Arsenate reductase is an enzyme that converts arsenate to arsenite. The site addressed here combined an exposed loop, the start of a helix and neighboring strands, a surface rich in lysine and arginine.

Target sequence: MGRFFCQHAGMTGPQIQIFGTKKSTATRAAERFFKERGVKVHFVDVSAKPMSKGELTRFVQKFGVNALLDTEGKAYERANLAYLRTTEDSVVAKMLDDPALLRLPLVRGGKVLSVGEDQEAWGKMLE

Starting sequence of the 65-residue minibinder: MEELEFKIWNELNKISDPLFEKFVKFLKEQGISEEDADELEDIFLDIIQPIKEKILKIMIKILTQ

The predicted pose of the binder on its target:
Amino acid sequence: MGRFFCQHAGMTGPQIQIFGTKKSTATRAAERFFKERGVKVHFVDVSAKPMSKGELTRFVQKFGVNALLDTEGKAYERANLAYLRTTEDSVVAKMLDDPALLRLPLVRGGKVLSVGEDQEAWGKMLE
Amino acid sequence: MEELEFKIWNELNKISDPLFEKFVKFLKEQGISEEDADELEDIFLDIIQPIKEKILKIMIKILTQ
Repeated sequence: MGRFFCQHAGMTGPQIQIFGTKKSTATRAAERFFKERGVKVHFVDVSAKPMSKGELTRFVQKFGVNALLDTEGKAYERANLAYLRTTEDSVVAKMLDDPALLRLPLVRGGKVLSVGEDQEAWGKMLE
Repeated sequence: MEELEFKIWNELNKISDPLFEKFVKFLKEQGISEEDADELEDIFLDIIQPIKEKILKIMIKILTQ
């Protein structure tokens, strides 16, 4: 009984997608969490491959835009979002233009989503 | 090289974003439940992502010889 009988390309086990950057400590924590548990991840480096509006909107719908903002980052300071009266669509547009605004990583495992470092949520993705 | 990858990827998103928005609008017009619409939208995004990645890989190969 070879390994070929267990192979169904890309359709076995949980599909974990990580949006982040190599510089992000929290992103590396997520990659390590899944690697240590033998789980393959689809890593998207948002500095090279920015998220699509559709992809980002999935997280916005669950968490709201404020939860996705890296409020301690330099990009947030420069954007002056703290006192602007902005629509959700306007904030999303700024995030798409500048991924440095995002609280990385954004992680999806099936229907479970997480923002930032959240090992509890990452654990739920594996259940 | 990263500038080229970033530029091509953004152009692909400019194509796929309106397409996804049309799909979402179509689902709403059909009266599909929010839960079912979310599932179909996730499927759309999961299909389009590897397509964009494959196009990007091939375009970079072509443009950089």

All structures and binding effects described here were computed, not measured.

At the start, the binder's first helix laid Phe6, Trp9, Asn13, Asp17, Phe20 and Glu21 along the target segment from Ala48 to Gly54. Its second helix rested Leu45 on the target helix and paired Asp42, Asp46 and Glu53 with target Arg58, Arg108 and His42, respectively. Every substitution was made in the binder, using the best design so far as the parent sequence.

## Variant 1

With alanine in place of both Asp17 and Leu56, predicted binding weakened sharply. Asp17 had hydrogen-bonded to the backbone of target Lys53, whereas Leu56 only grazed target Lys49. The variant could not be placed reliably. The missing aspartate was the likelier cause, though neither substitution was tested alone.

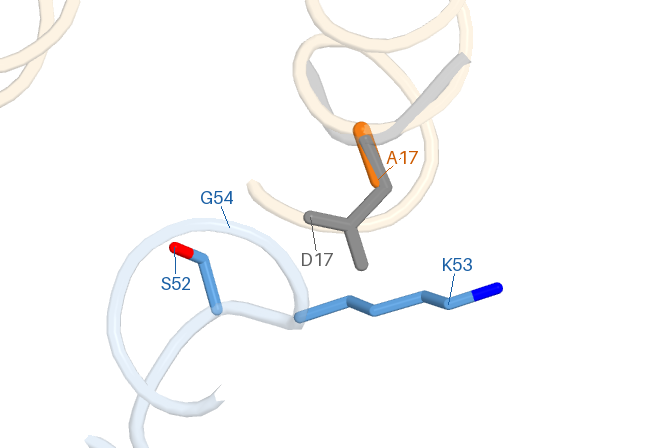
Alanine (orange) in place of Asp17 (gray), overlaid on the parent pose beside target Ser52, Lys53 and Gly54 (blue). The close-ups each come from a single predicted structure, whose polar contacts are dashed; the text goes by what most predictions agree on, which may be fewer bonds.

## Variant 2

Set against the parent sequence, valine in place of Pro50 was superior in modelled binding and was kept. Proline had made no lasting target contact, and valine merely brushed target Arg3. Because proline interrupts helical hydrogen bonding, the gain plausibly came from a more regular second helix.

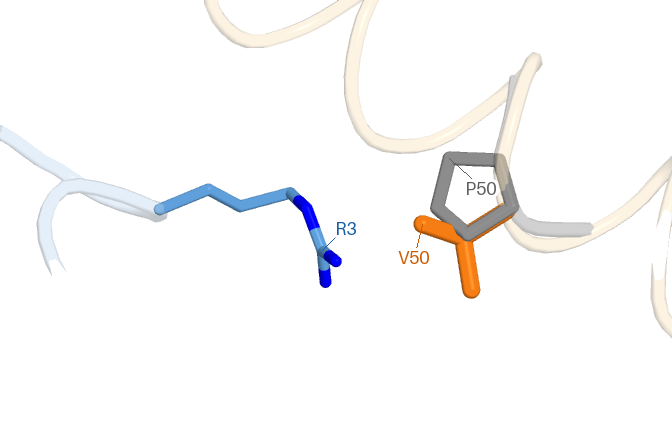
Valine in place of Pro50, with target Arg3.

## Variant 3

Threonine in place of Asp17 and tyrosine in place of Gln49 had an unfavorable predicted effect. Tyrosine extended glutamine's contact with target His42 to Val44 and Glu55. Threonine lay against target Lys53 but lacked the backbone hydrogen bond, a loss that may have outweighed the added packing.

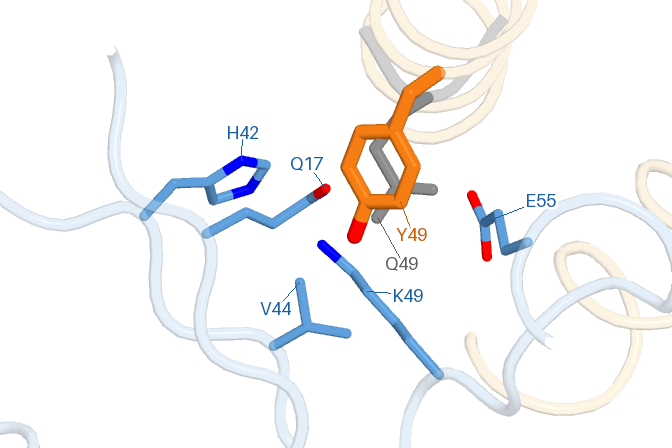
Tyrosine in place of Gln49, with target His42, Val44 and Glu55.

## Variant 4

Leucine in place of Asn13 and glutamine in place of Lys54 gave a binder expected to be far looser, with no dependable placement. Asn13 had hydrogen-bonded to the backbone of target Pro50, which a leucine side chain cannot do. Binder Lys54 had no persistent target partner, so suspicion fell mainly on position 13.

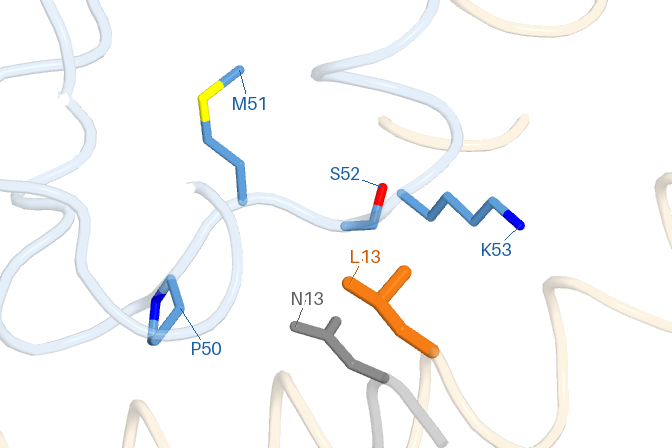
Leucine in place of Asn13, overlaid on the parent pose beside target Pro50 through Lys53.

## Variant 5

With glutamine in place of both Leu45 and Val50, computed affinity declined. Leu45 had fitted against target Gly54, Glu55 and Arg58, and glutamine retained only the Glu55 contact. Position 50 lost its faint touch on target Arg3. A polar amide probably covered the target helix less well than leucine.

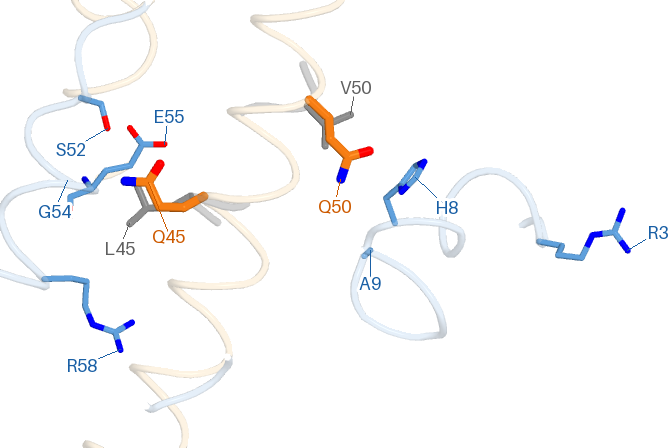
Glutamines in place of Leu45 and Val50, with target Arg3, Gly54, Glu55 and Arg58.

## Variant 6

When leucine was introduced in place of Trp9 and valine in place of Asn13, predicted binding weakened greatly, and no credible complex emerged. Both original residues had hydrogen-bonded to the backbone of target Pro50, and tryptophan had also covered target Lys49 and Pro50. Purely aliphatic side chains presumably left this loop unanchored.

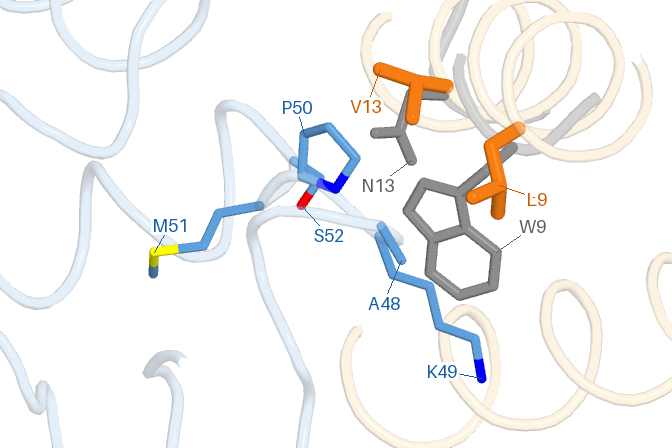
Leucine and valine in place of Trp9 and Asn13, overlaid on the parent pose beside target Ala48 through Ser52.

## Variant 7

The variant with leucine in place of Asp46 was indistinguishable from the parent sequence in modelled binding and was not kept. The salt bridge to target Arg108 gave way to a glancing contact with target Gln17. Binder Asp42 took up that arginine, perhaps compensating.

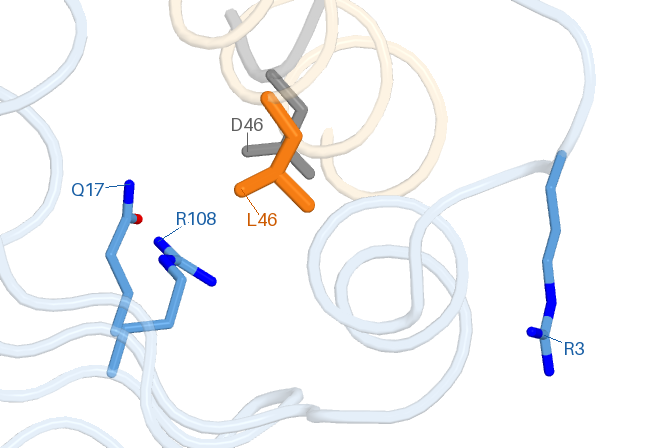
Leucine in place of Asp46, with target Gln17 and Arg108.

## Variant 8

Histidine in place of Phe20 and leucine in place of Gln49 had a strongly favorable predicted effect, and both were carried forward. Leucine kept the contact with target His42 and added Val44, while histidine withdrew somewhat from target Gly54. Binder Asp46 gained a hydrogen bond to target Gln17, and binder Glu53 a salt bridge to target Lys49. Nonpolar packing against the strands was a plausible explanation, although the substitutions were not separated.

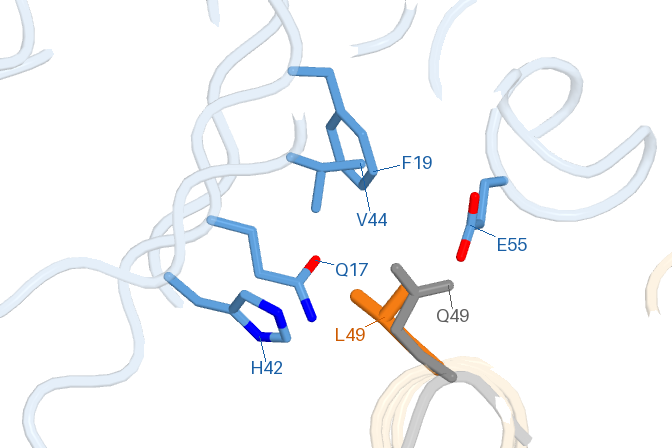
Leucine in place of Gln49, with target Phe19, His42 and Val44.

## Variant 9

Tyrosines in place of Glu21 and Glu39, with asparagine in place of Leu49, gave a binder predicted to be much looser. Asparagine exchanged packing against target His42 and Val44 for a hydrogen bond to target Glu55, and the tyrosines made little contact. The binder shifted, breaking its Asp38 salt bridge to target Arg58, which suggested that Leu49 had helped position the second helix.

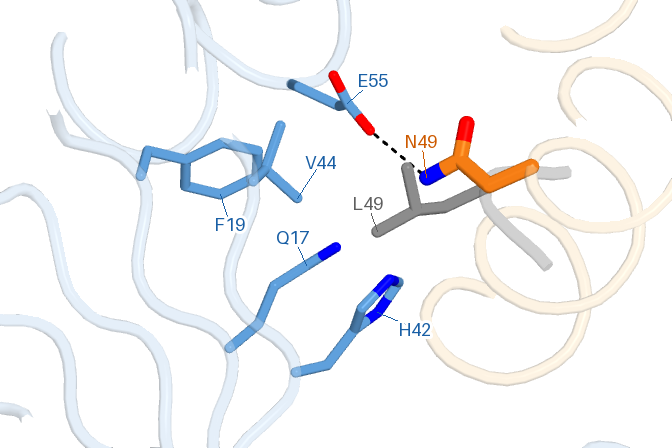
Asparagine in place of Leu49, with target His42, Val44 and Glu55.

## Variant 10

With leucine in place of His20 and tryptophans in place of Asp42 and Leu45, computed affinity fell steeply. Leu20 settled against target Gly54, which position 45 no longer reached. Trp42 spread over target Arg58, Arg108 and Leu113 but forfeited the Arg58 salt bridge. Bulk seemed a poor replacement for charge pairing.

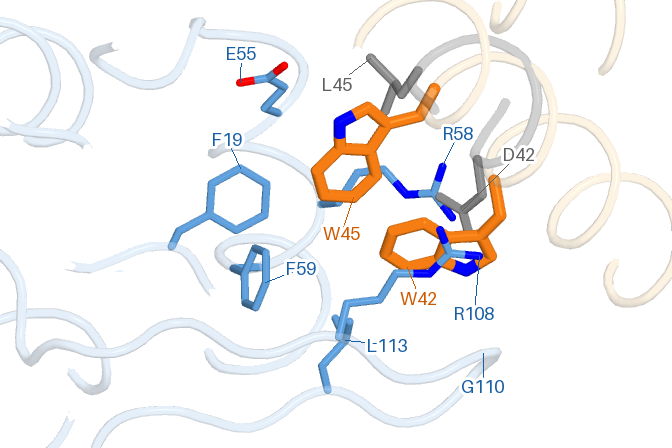
Tryptophans in place of Asp42 and Leu45, with target Glu55, Arg58, Arg108 and Leu113.

## Variant 11

When glutamine was introduced in place of Glu41 and alanine in place of Ile43, predicted binding improved, and both were retained. Position 41 went from a salt bridge with target Arg58 to simple packing, while position 43 had no regular target contact before or after. The contacts did not explain the gain.

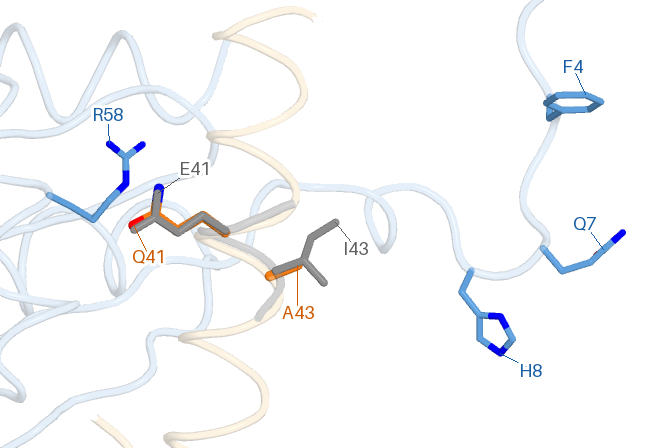
Glutamine and alanine in place of Glu41 and Ile43, with target Phe4, Gln7, His8 and Arg58.

## Variant 12

Tyrosine in place of Asp17, serine in place of His20 and glutamate in place of Asp46 gave far inferior modelled binding and no trustworthy pose. The original residues had engaged target Lys53, Gly54, and the Gln17 and Arg108 pair, respectively. Loss of Asp17's backbone hydrogen bond was again a candidate cause.

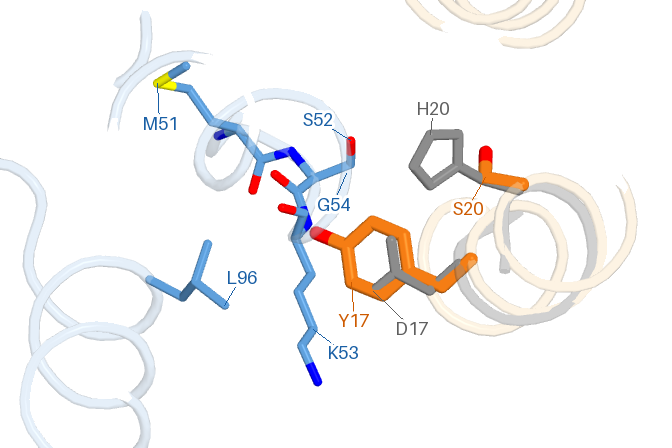
Tyrosine and serine in place of Asp17 and His20, overlaid on the parent pose beside target Lys53 and Gly54.

## Variant 13

Lysine in place of Glu5 had essentially no predicted effect and was not adopted. Glutamate had only skimmed target Ala48 and Lys49, and lysine found no stable partner. Charge appeared to matter little at this edge of the interface.

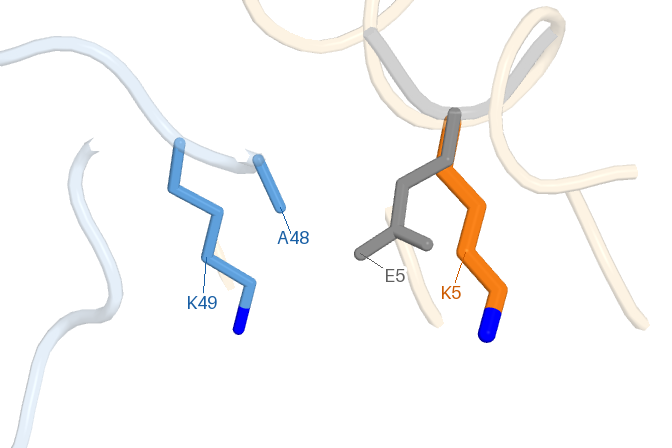
Lysine in place of Glu5, with target Ala48 and Lys49.

## Variant 14

Serine in place of Asn10 left expected binding on par with the parent sequence, which stayed unchanged. Both small polar residues lay at the fringe of target Pro50. New contacts elsewhere, including a salt bridge from binder Lys52 to target Glu55, brought no clear advantage.

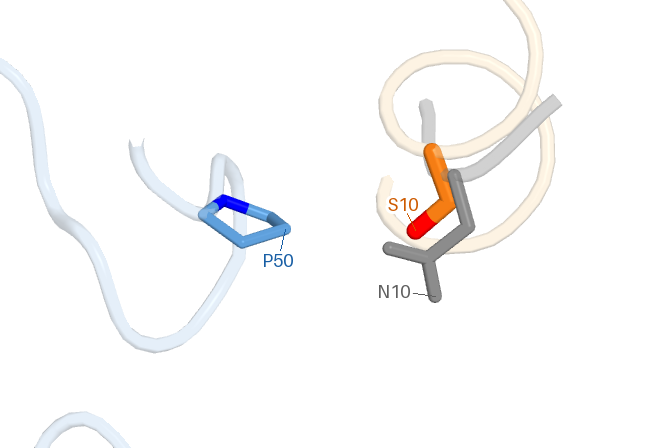
Serine in place of Asn10, with target Pro50.

## Variant 15

With glutamate in place of Pro18, methionine in place of Gln30 and alanine in place of Asp46, computed affinity improved, and all three were kept. Ala46 gave up the salt bridge but still leaned on target Arg108, and its backbone hydrogen-bonded to target Gln17. Positions 18 and 30 stayed outside the interface. Removing proline may have steadied the first helix, but no single substitution could be credited.

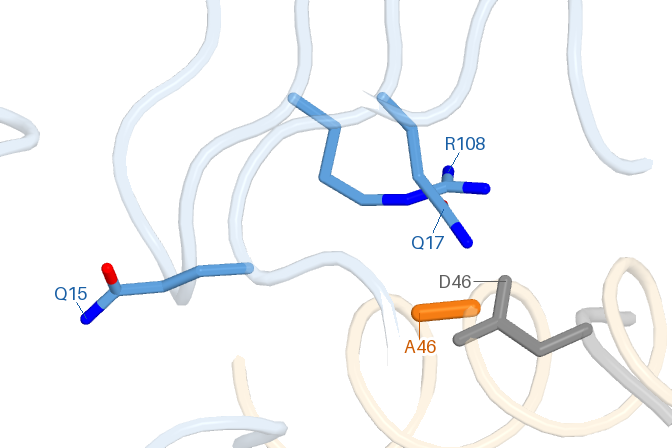
Alanine in place of Asp46, with target Gln15, Gln17 and Arg108.

## Variant 16

When isoleucine was introduced in place of Asp17 and methionine in place of Ala43, predicted binding weakened severely, and the binder's placement became uncertain. Asp17 had hydrogen-bonded to the backbone of target Lys53 and Gly54, a role isoleucine could not fill. Ala43 had not engaged the target.

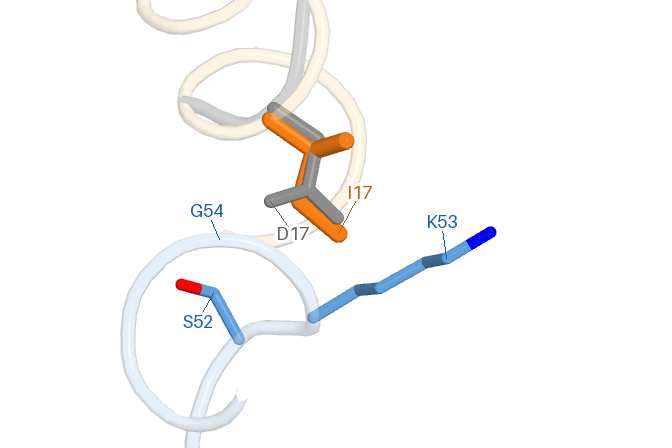
Isoleucine in place of Asp17, overlaid on the parent pose beside target Ser52, Lys53 and Gly54.

## Variant 17

Methionine in place of Ala43, alone, matched the parent sequence in modelled binding and was not kept. Neither residue held a target contact. This pointed to Ile17 as the source of the preceding loss, probably because aspartate's carboxylate suited the exposed backbone amides at the start of the target helix.

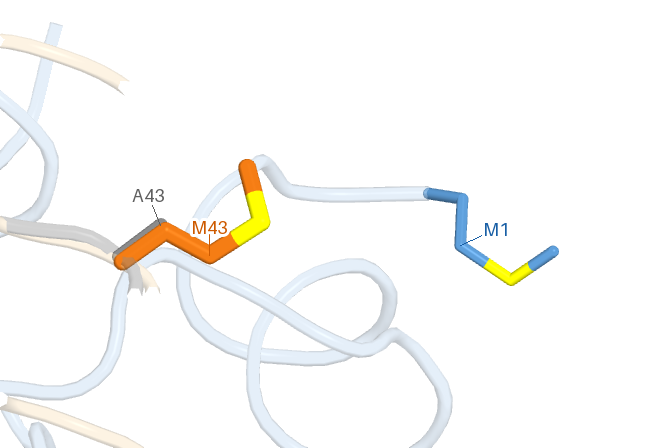
Methionine in place of Ala43, with target Met1.

## Variant 18

Aspartate in place of His20 had a negligible predicted effect, so histidine remained. The ring had rested on target Gly54, which aspartate scarcely reached. Close packing from this position therefore seemed dispensable.

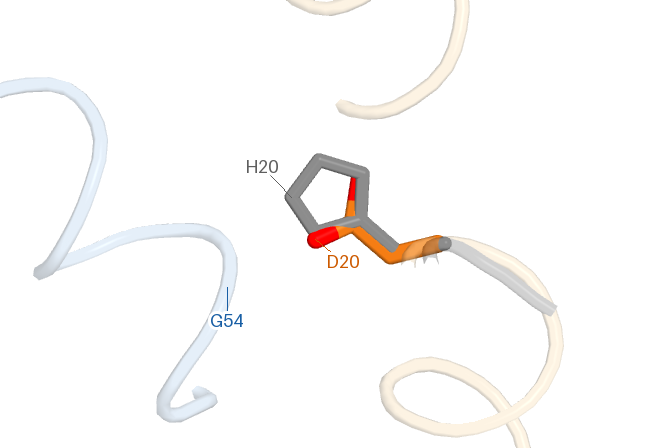
Aspartate in place of His20, with target Gly54.

## Variant 19

Methionine in place of Trp9, leucine in place of His20 and tyrosine in place of Val50 gave a binder expected to be far looser. Methionine still covered target Lys49 and Pro50 but lacked the indole's hydrogen bond to the Pro50 backbone. Leu20 preserved contact with target Gly54, and Tyr50 remained peripheral. The lost bond was a reasonable, though unproven, explanation.

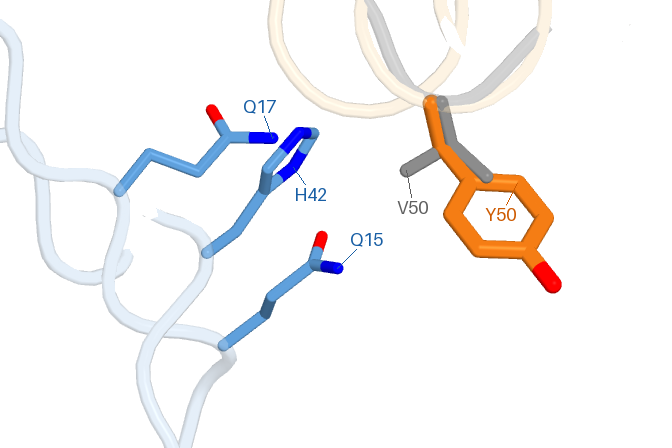
Tyrosine in place of Val50, with target Gln15, Gln17 and His42.

## The resulting design

Variant 15 was the best overall, with predicted binding far better than that of the starting design. It carried Glu18, His20, Met30, Gln41, Ala43, Ala46, Leu49 and Val50.

Final sequence: MEELEFKIWNELNKISDELHEKFVKFLKEMGISEEDADELQDAFLAIILVIKEKILKIMIKILTQ

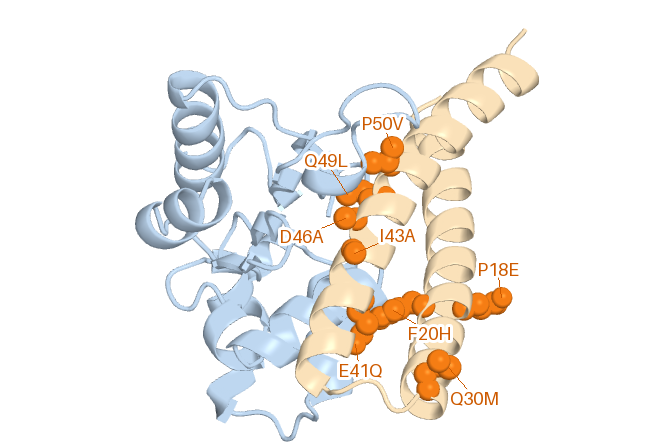
The final complex, with the target pale blue, the binder pale orange and the substituted side chains as orange spheres.

On the binder's first helix, the predictions favored side chains that hydrogen-bond to the target backbone: Trp9 and Asn13 for target Pro50, and Asp17 for target Lys53 and Gly54. On the second, they favored acidic Asp38 and Asp42 around target Arg58, with medium-sized nonpolar residues alongside, Leu45 on the target helix and Leu49 on the strands. Binder Glu39, Lys52 and Glu53 added salt bridges to target Lys111, Glu55 and Lys49, respectively. Binder positions 5, 10, 20, 43 and 46 tolerated some change.

The predictions argued against prolines within the helices, aliphatic replacements at positions 9, 13 and 17, polar amides at 45 and 49, and bulky rings at 42 and 45, although most of this evidence came from combined substitutions. Overall, they favored preserving the backbone hydrogen bonds over simply adding contact.